# Fitting a helical minibinder to a rhodanese-like domain

A protein surface rich in leucine, methionine and aromatic rings, with charged and polar groups among them, poses a double problem. A binder must cover the greasy side chains without crowding them, while leaving each polar group either water or a partner. Our example is a bacterial rhodanese-like domain-containing protein, paired with an 84-residue minibinder.

Target: MGDQKLLEDLISLNKTDFAQLVIAEKEAKKLKNCTFVDFRDKAKFNKHHVKDANHVDYSDMFSKPMMEELNKSNSLVIIHDVPEVAGVIAATLKLMAYPDIYILQ

Starting binder: MSFEELMNPIRKLIKNKNYVDAAMLIFGYLYFMKKLSEEEKKILREVANEYIESAKKQAKETKDEDEQYALEQAVEQIEKILSQ

Here is the predicted structure of the unmutated complex.
Amino acid sequence: MGDQKLLEDLISLNKTDFAQLVIAEKEAKKLKNCTFVDFRDKAKFNKHHVKDANHVDYSDMFSKPMMEELNKSNSLVIIHDVPEVAGVIAATLKLMAYPDIYILQ
Amino acid sequence: MSFEELMNPIRKLIKNKNYVDAAMLIFGYLYFMKKLSEEEKKILREVANEYIESAKKQAKETKDEDEQYALEQAVEQIEKILSQ
Repeated sequence: MGDQKLLEDLISLNKTDFAQLVIAEKEAKKLKNCTFVDFRDKAKFNKHHVKDANHVDYSDMFSKPMMEELNKSNSLVIIHDVPEVAGVIAATLKLMAYPDIYILQ
Repeated sequence: MSFEELMNPIRKLIKNKNYVDAAMLIFGYLYFMKKLSEEEKKILREVANEYIESAKKQAKETKDEDEQYALEQAVEQIEKILSQ
């Protein structure tokens, strides 16, 4: 993901909007037809991840499998260990008109 | 740092054919377009159009069907937002 300063600027523009998207794991597990999507490195995912989470490399964001996943779920809960990256992913998905996007706390 | 200078890393990504990273950053700023000044909006639209032109050319030239699909999807979504 691009320049760190650019990511930080983007997050500063959207702090309040993205704070509204943040959800705790306990609350996320209560969502009906929810899919956890983990964009962290595969190695981190393999070491430990939310049960039943799908790993996605963000180089595949516009891939056919990812576009298919967007069509299956009512809600997506985005997992990333860098908040700025999670925010950019969430913004992308919301602009593609996916209605229920959350960021895991 | 001016907004024009802030956009230069995105232009570099486009030039280096890092189309997924460039698209995601463009989407990030398009999402917050209402928070941008009119001058900043103009610059962002210029960068988005640079992406579209470059990505369309690559989609026509690539022999990789998965790359072609991804480029066409990103372009379609950016064009949709710009037309609003």

All structures and binding effects here are predicted by computation, and none is measured.

In the starting model, binder helix 2 runs across the site, from target Tyr58 and Phe62 to target Asp17. Helix 1 meets the target's N-terminal segment, and helix 4 lies against target Phe62, Leu95 and Met96. Each variant is made from the best design so far and compared with it.

## The target helix bearing Leu95 and Met96

F27W enlarges a ring on binder helix 2 that rests against target Phe62, Thr92 and Leu95. With tryptophan in place, the binder is predicted to underperform the starting design. The model cannot place this variant reliably, so we can only infer that the indole is too bulky.

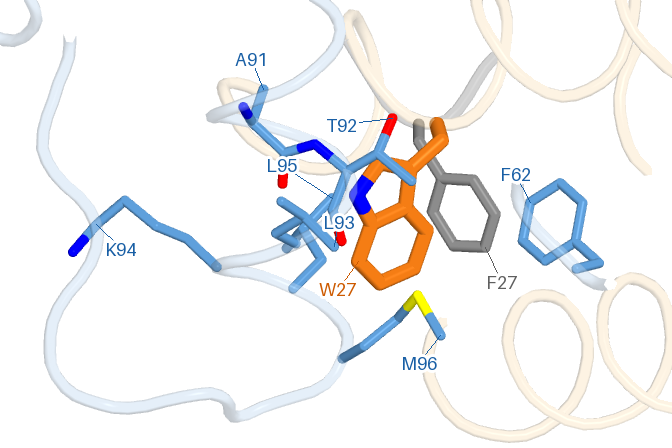
F27W overlaid on the earlier pose, with the old side chain gray, the new one orange and target residues, including Phe62, Thr92 and Leu95, blue. The close-ups each come from a single predicted structure, whose polar contacts are dashed; a bond that most other predictions lack is treated as absent in the text.

Q77D puts an acid on helix 4, where binder Gln77 touches target Met96. The computed verdict is detrimental. No dependable binding geometry emerges, but a carboxylate would plausibly pay for shedding water beside a nonpolar methionine.

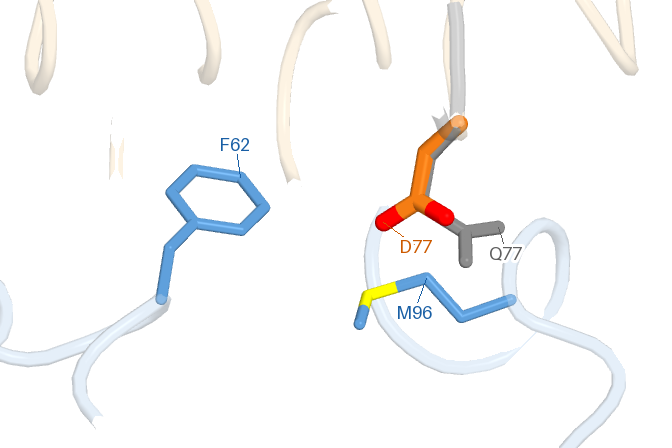
Q77D overlaid on the earlier pose, near target Phe62 and Met96.

## Target Leu6 and the surroundings of Phe62

L6V shortens binder Leu6, a helix 1 residue that contacts the target's Leu6 and Asp9. Following this substitution, predicted binding is about as strong as before, and the starting design stays. Valine only grazes target Leu6. Binder Tyr29 loses its hydrogen bond to target Asp9 while binder Leu25 gains contact with target Leu7, so the changes may offset each other.

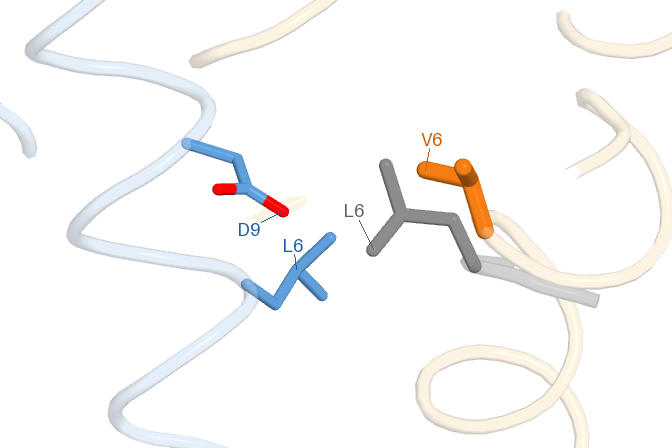
L6V beside target Leu6 and Asp9.

A70S adds a hydroxyl to binder Ala70, which sits on helix 4 against target Phe62. The variant is predicted to enhance affinity and becomes the best design so far. Serine touches the same ring and shows no new hydrogen bond to the target, leaving the gain unexplained.

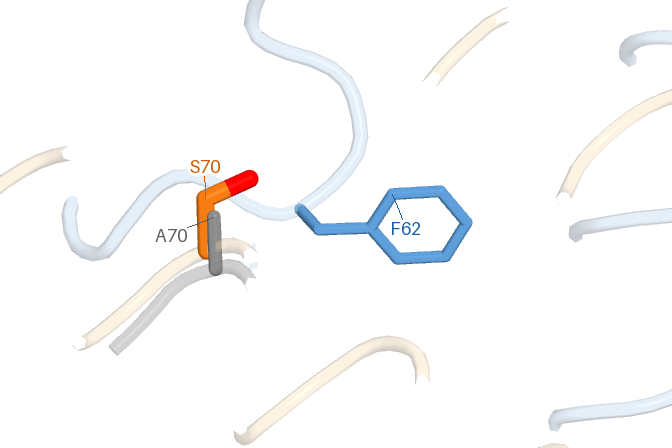
A70S beside target Phe62.

F27Y adds a hydroxyl to binder Phe27, amid target Phe62, Thr92 and Leu95. It appears severely detrimental to modelled binding. The complex has no trustworthy arrangement. Taken with tryptophan, this suggests a snug, nonpolar space that accepts neither extra bulk nor a polar tip.

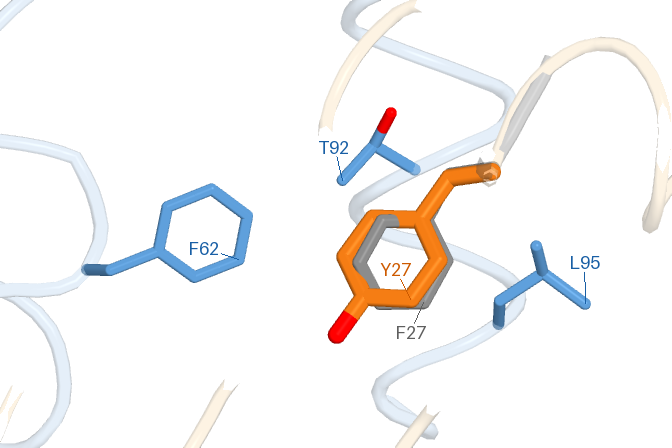
F27Y among target Phe62, Thr92 and Leu95.

The next variant pairs L6V, at the binder leucine touching target Leu6 and Asp9, with Q73N, at a helix 4 glutamine touching target Met67. With both in place, the binder is predicted to outbind the best design so far, and both are carried forward. Binder Asn73 keeps the Met67 contact, reaches target Phe62 and hydrogen-bonds to its backbone. Val6 again only brushes target Leu6, and binder Tyr29 again loses its bond to target Asp9. Since L6V alone changes little in the starting design, Asn73 is the likelier source of the gain.

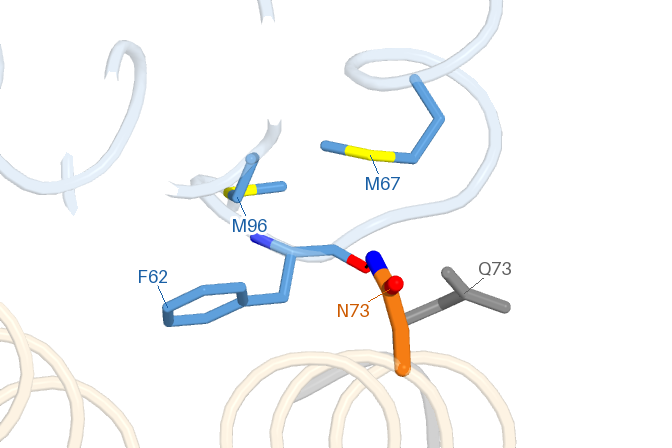
Q73N with target Phe62, Met67 and Met96.

## Along helix 2, between target Asp17 and Tyr58

F32R replaces a helix 2 ring that lies against target Leu10, Asn14, Asp17 and Phe18. The computed verdict is beneficial, and the arginine is kept. It leans on target Leu13 and forms a salt bridge with Asp17, although binder Lys35 loses a hydrogen bond to target Asn14. Pairing with this acid probably suits the site better than covering it with a ring.

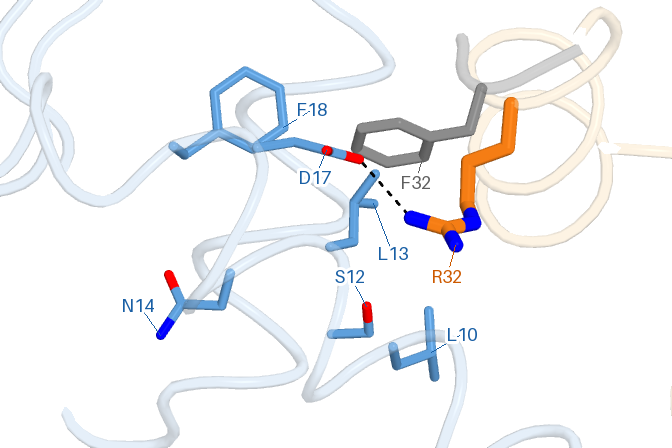
F32R near target Leu10, Leu13, Asn14, Asp17 and Phe18.

V20Y introduces a large ring at binder Val20, which nestles against target Tyr58, Ser59 and Phe62. Following the substitution, the binder is predicted to bind far more weakly. It has no well-defined placement, perhaps because tyrosine cannot fit where helix 2 approaches this target loop.

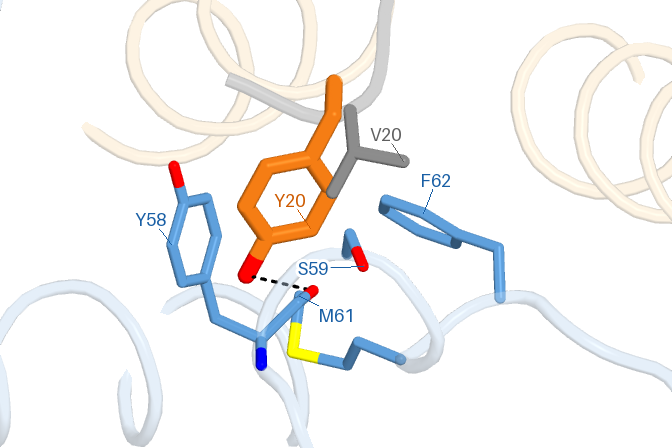
V20Y beside target Tyr58, Ser59, Met61 and Phe62.

K35S trims binder Lys35, which at this stage only skims target Asp17. The variant is predicted to roughly preserve affinity and is not adopted. Serine makes no lasting contact with the target. With binder Arg32 already engaging that acid, the lysine may have little to add.

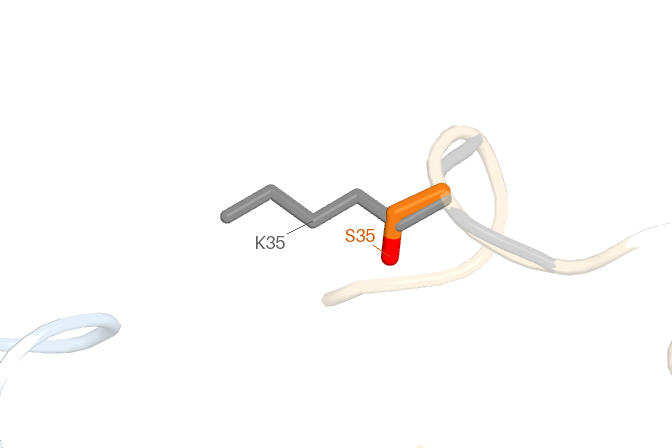
K35S with the old binder overlaid on the new pose and no target residue close enough to draw.

## The Phe62 loop and the patch around Asp17 and Phe18

N73M replaces the binder amide that touches target Phe62 and Met67 and bonds to the Phe62 backbone. It appears detrimental to predicted binding. Methionine touches both residues, and binder Tyr31 gains contact with target Asp17, but the hydrogen bond is gone. As glutamine also lacks that bond, the position seems to favor a polar group with asparagine's reach.

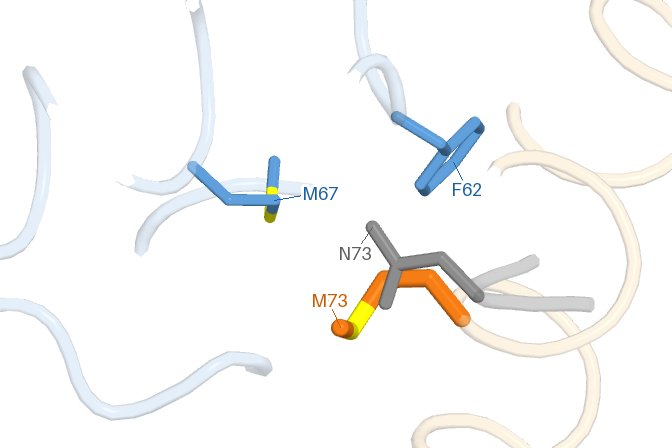
N73M beside target Phe62 and Met67.

R32Q and Y69R come together. Binder Arg32 touches target Leu13 and pairs with Asp17, while binder Tyr69, on helix 4, lies on target Ser63 and Lys64. With both substitutions, predicted binding falls far below that of the best design so far. No reliable complex results. Losing the salt bridge could hurt, as could placing arginine near target Lys64, but we cannot separate the two.

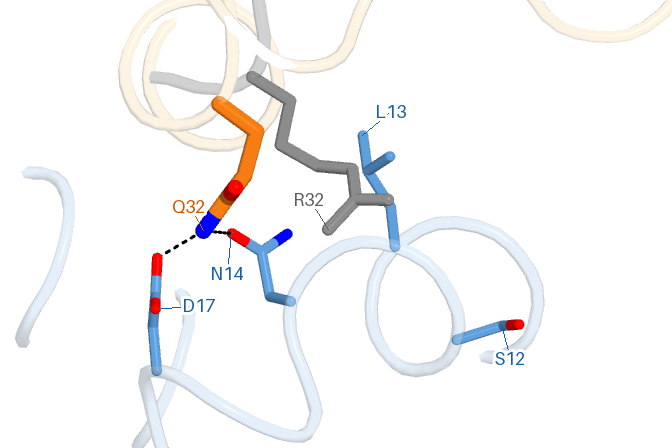
R32Q near target Ser12, Leu13, Asn14 and Asp17.

Y31I puts a branched aliphatic group on helix 2, where binder Tyr31 spans target Phe18, Ala91 and Leu95. The computed verdict is strongly detrimental. Isoleucine retains Ala91 and Leu95 but misses Phe18, suggesting that the long ring matters because it bridges two target helices.

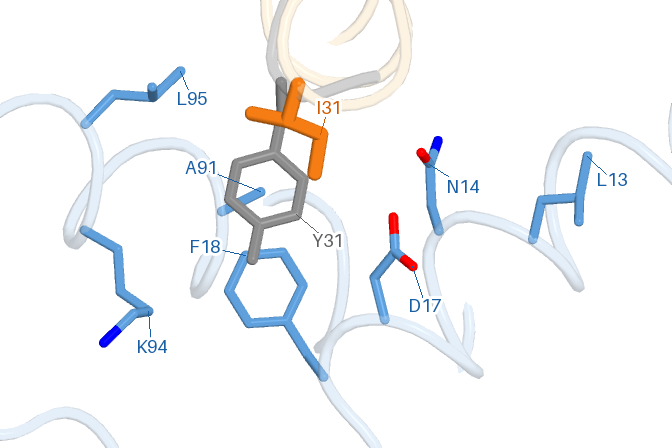
Y31I among target Phe18, Ala91, Lys94 and Leu95.

A23H and S70W enlarge two small binder residues, on helices 2 and 4, that both touch target Phe62. Following these substitutions, binding is expected to be far weaker. The model finds no convincing fit. Crowding around Phe62 is a reasonable inference, though either substitution or both could be responsible.

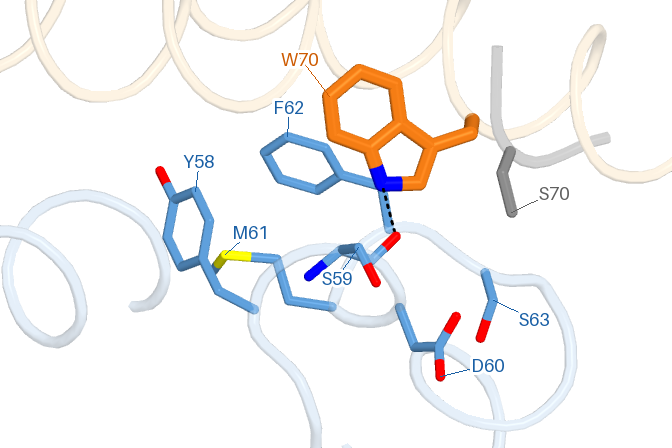
S70W beside the target segment from Tyr58 to Ser63, including Phe62.

## The contact face of helix 4

Q77N shortens the binder amide resting on target Met96 by one methylene. The variant is predicted to enhance affinity and is carried forward. Asparagine still touches Met96, and distant binder Pro9 gains contact with target Leu10. The shorter side chain may let the binder settle differently, although the local contacts offer no clear explanation.

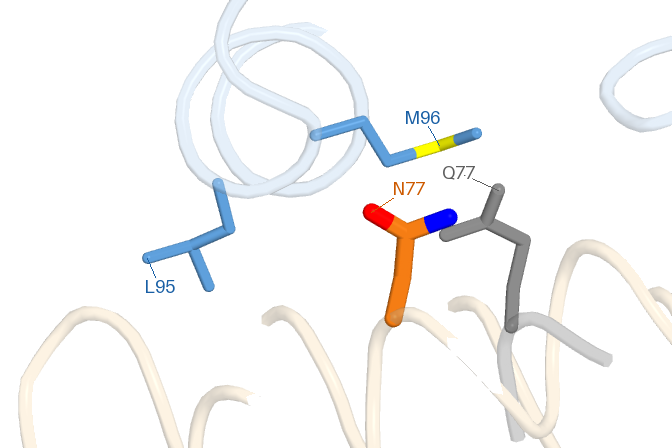
Q77N beside target Leu95 and Met96.

S70T and N77Y add bulk to the binder where it meets target Phe62 and Met96, respectively. The pair appears detrimental to computed binding. Both contacts survive, but binder Leu13 leaves target Leu10, and target Tyr58 loses its packing with binder Val20 and its hydrogen bond with binder Asp21. Added bulk on helix 4 may shift the other helices, though neither substitution can be singled out.

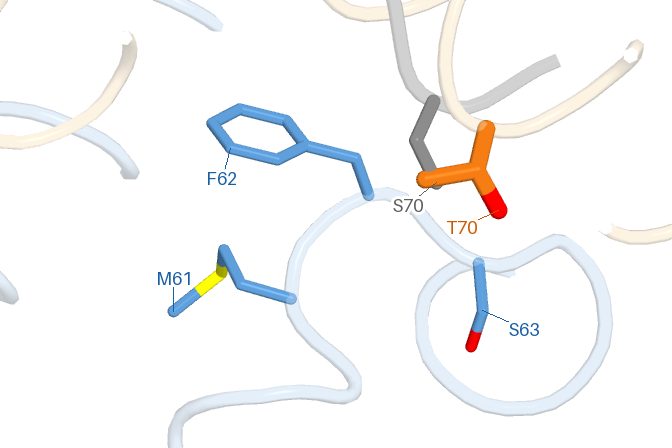
S70T near target Met61, Phe62 and Ser63.

Y69L removes the binder ring that covers target Ser63 and Lys64. With leucine in place, the binder is predicted to underperform the best design so far. Leucine finds no persistent partner on the target, and binder Asn73 loses its packing against target Phe62. Binder Leu25, Phe27 and Tyr31 gain contacts with target Leu10, Met96 and Lys94, respectively, but these apparently cannot replace the tyrosine's reach.

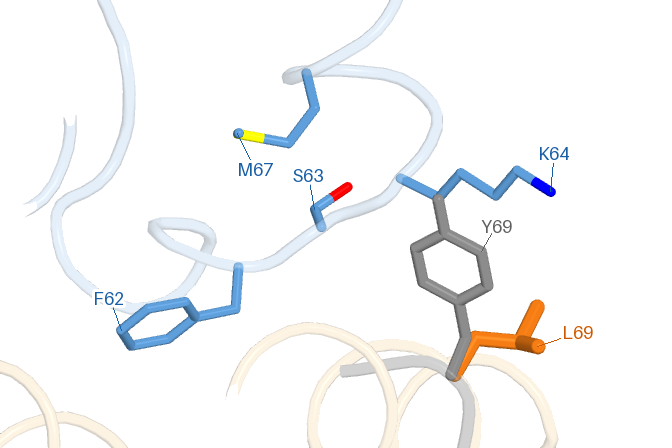
Y69L near target Phe62, Ser63, Lys64 and Met67.

## Around target Ala91, Met96 and Tyr58

G28F places a ring in the middle of helix 2, where binder Gly28 makes only glancing contact with target Leu13 and Ala91. The computed verdict is strongly detrimental. The binder can no longer be positioned with confidence. Sparse contact need not mean spare room, and glycine may be what lets this helix lie close.

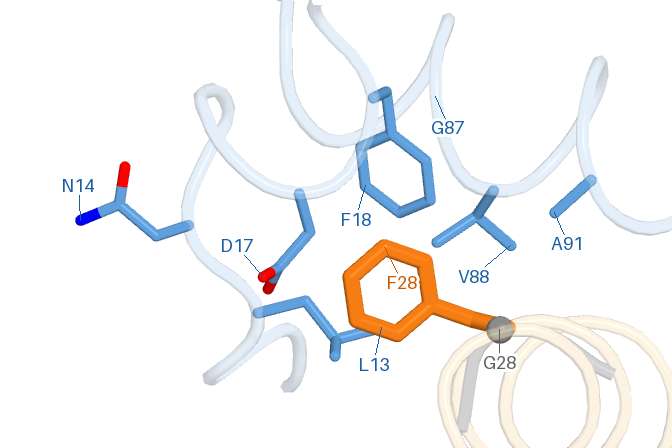
G28F overlaid on the earlier pose, near target Leu13, Phe18, Val88 and Ala91.

N77D turns the binder amide against target Met96 into an acid of nearly the same shape. Following this substitution, predicted binding is far weaker. As with Q77D, no credible geometry emerges. Because asparagine is favored at the same length, charge is a likelier cause than size.

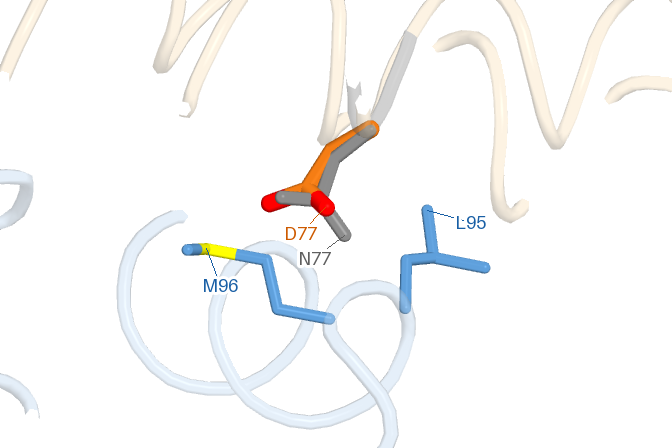
N77D overlaid on the earlier pose, beside target Leu95 and Met96.

D21E lengthens binder Asp21, a helix 2 acid that touches and hydrogen-bonds to target Tyr58. The variant is predicted to enhance affinity and is kept. Glutamate preserves both interactions and also reaches target Leu6 and Leu7, while binder Tyr31 loses contact with target Leu95. The extra methylene probably adds packing without giving up the polar partner.

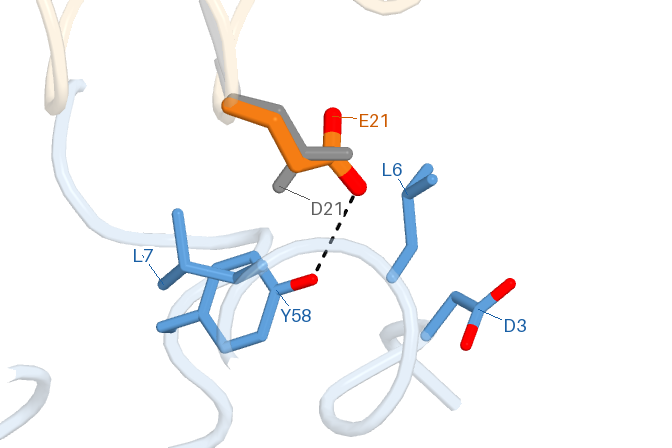
D21E among target Asp3, Leu6, Leu7 and Tyr58.

## The whole interface

The best design overall carries L6V, D21E, F32R, A70S, Q73N and Q77N. It is predicted to bind far better than the starting design, and its interface is modelled with confidence.

Final binder: MSFEEVMNPIRKLIKNKNYVEAAMLIFGYLYRMKKLSEEEKKILREVANEYIESAKKQAKETKDEDEQYSLENAVENIEKILSQ

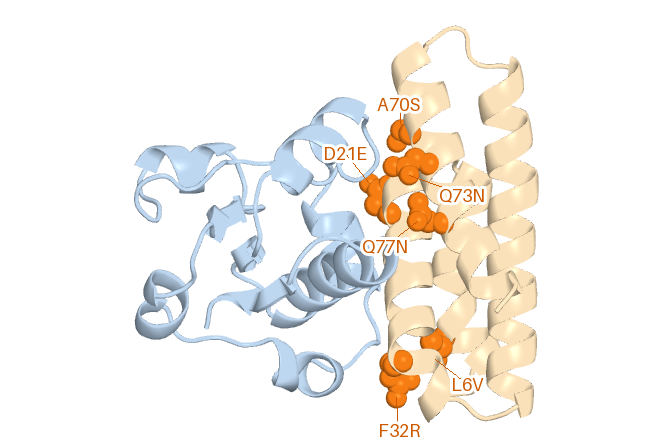
The final complex, with the target pale blue, the binder pale orange and side chains that differ from the start shown as orange spheres.

The predictions favor a close fit around target Phe62, supplied by binder Val20, Ala23, Met24, Phe27, Ser70 and Ala74. Phenylalanine is preferred at binder position 27, a compact side chain at 20 and serine at 70, with glycine favored over a ring at nearby 28. The roles of Met24 and Ala74 rest on modelled contacts alone. Farther out, tyrosines at binder positions 31 and 69 reach surfaces that shorter aliphatic groups miss.

Polar positions call for the appropriate length and charge. The predictions favor binder Glu21 for target Tyr58, binder Arg32 for target Asp17, binder Asn73 for the backbone of target Phe62, and a neutral binder Asn77 beside target Met96. Binder positions 6 and 35 tolerate the smaller residues tried.

The same predictions advise against an acid at binder position 77, large rings at 20 or 28, a bigger or more polar ring at 27, and enlarging 70 together with 23 or 77. This target appears to want a snug, largely nonpolar center, bordered by side chains that just reach their polar partners.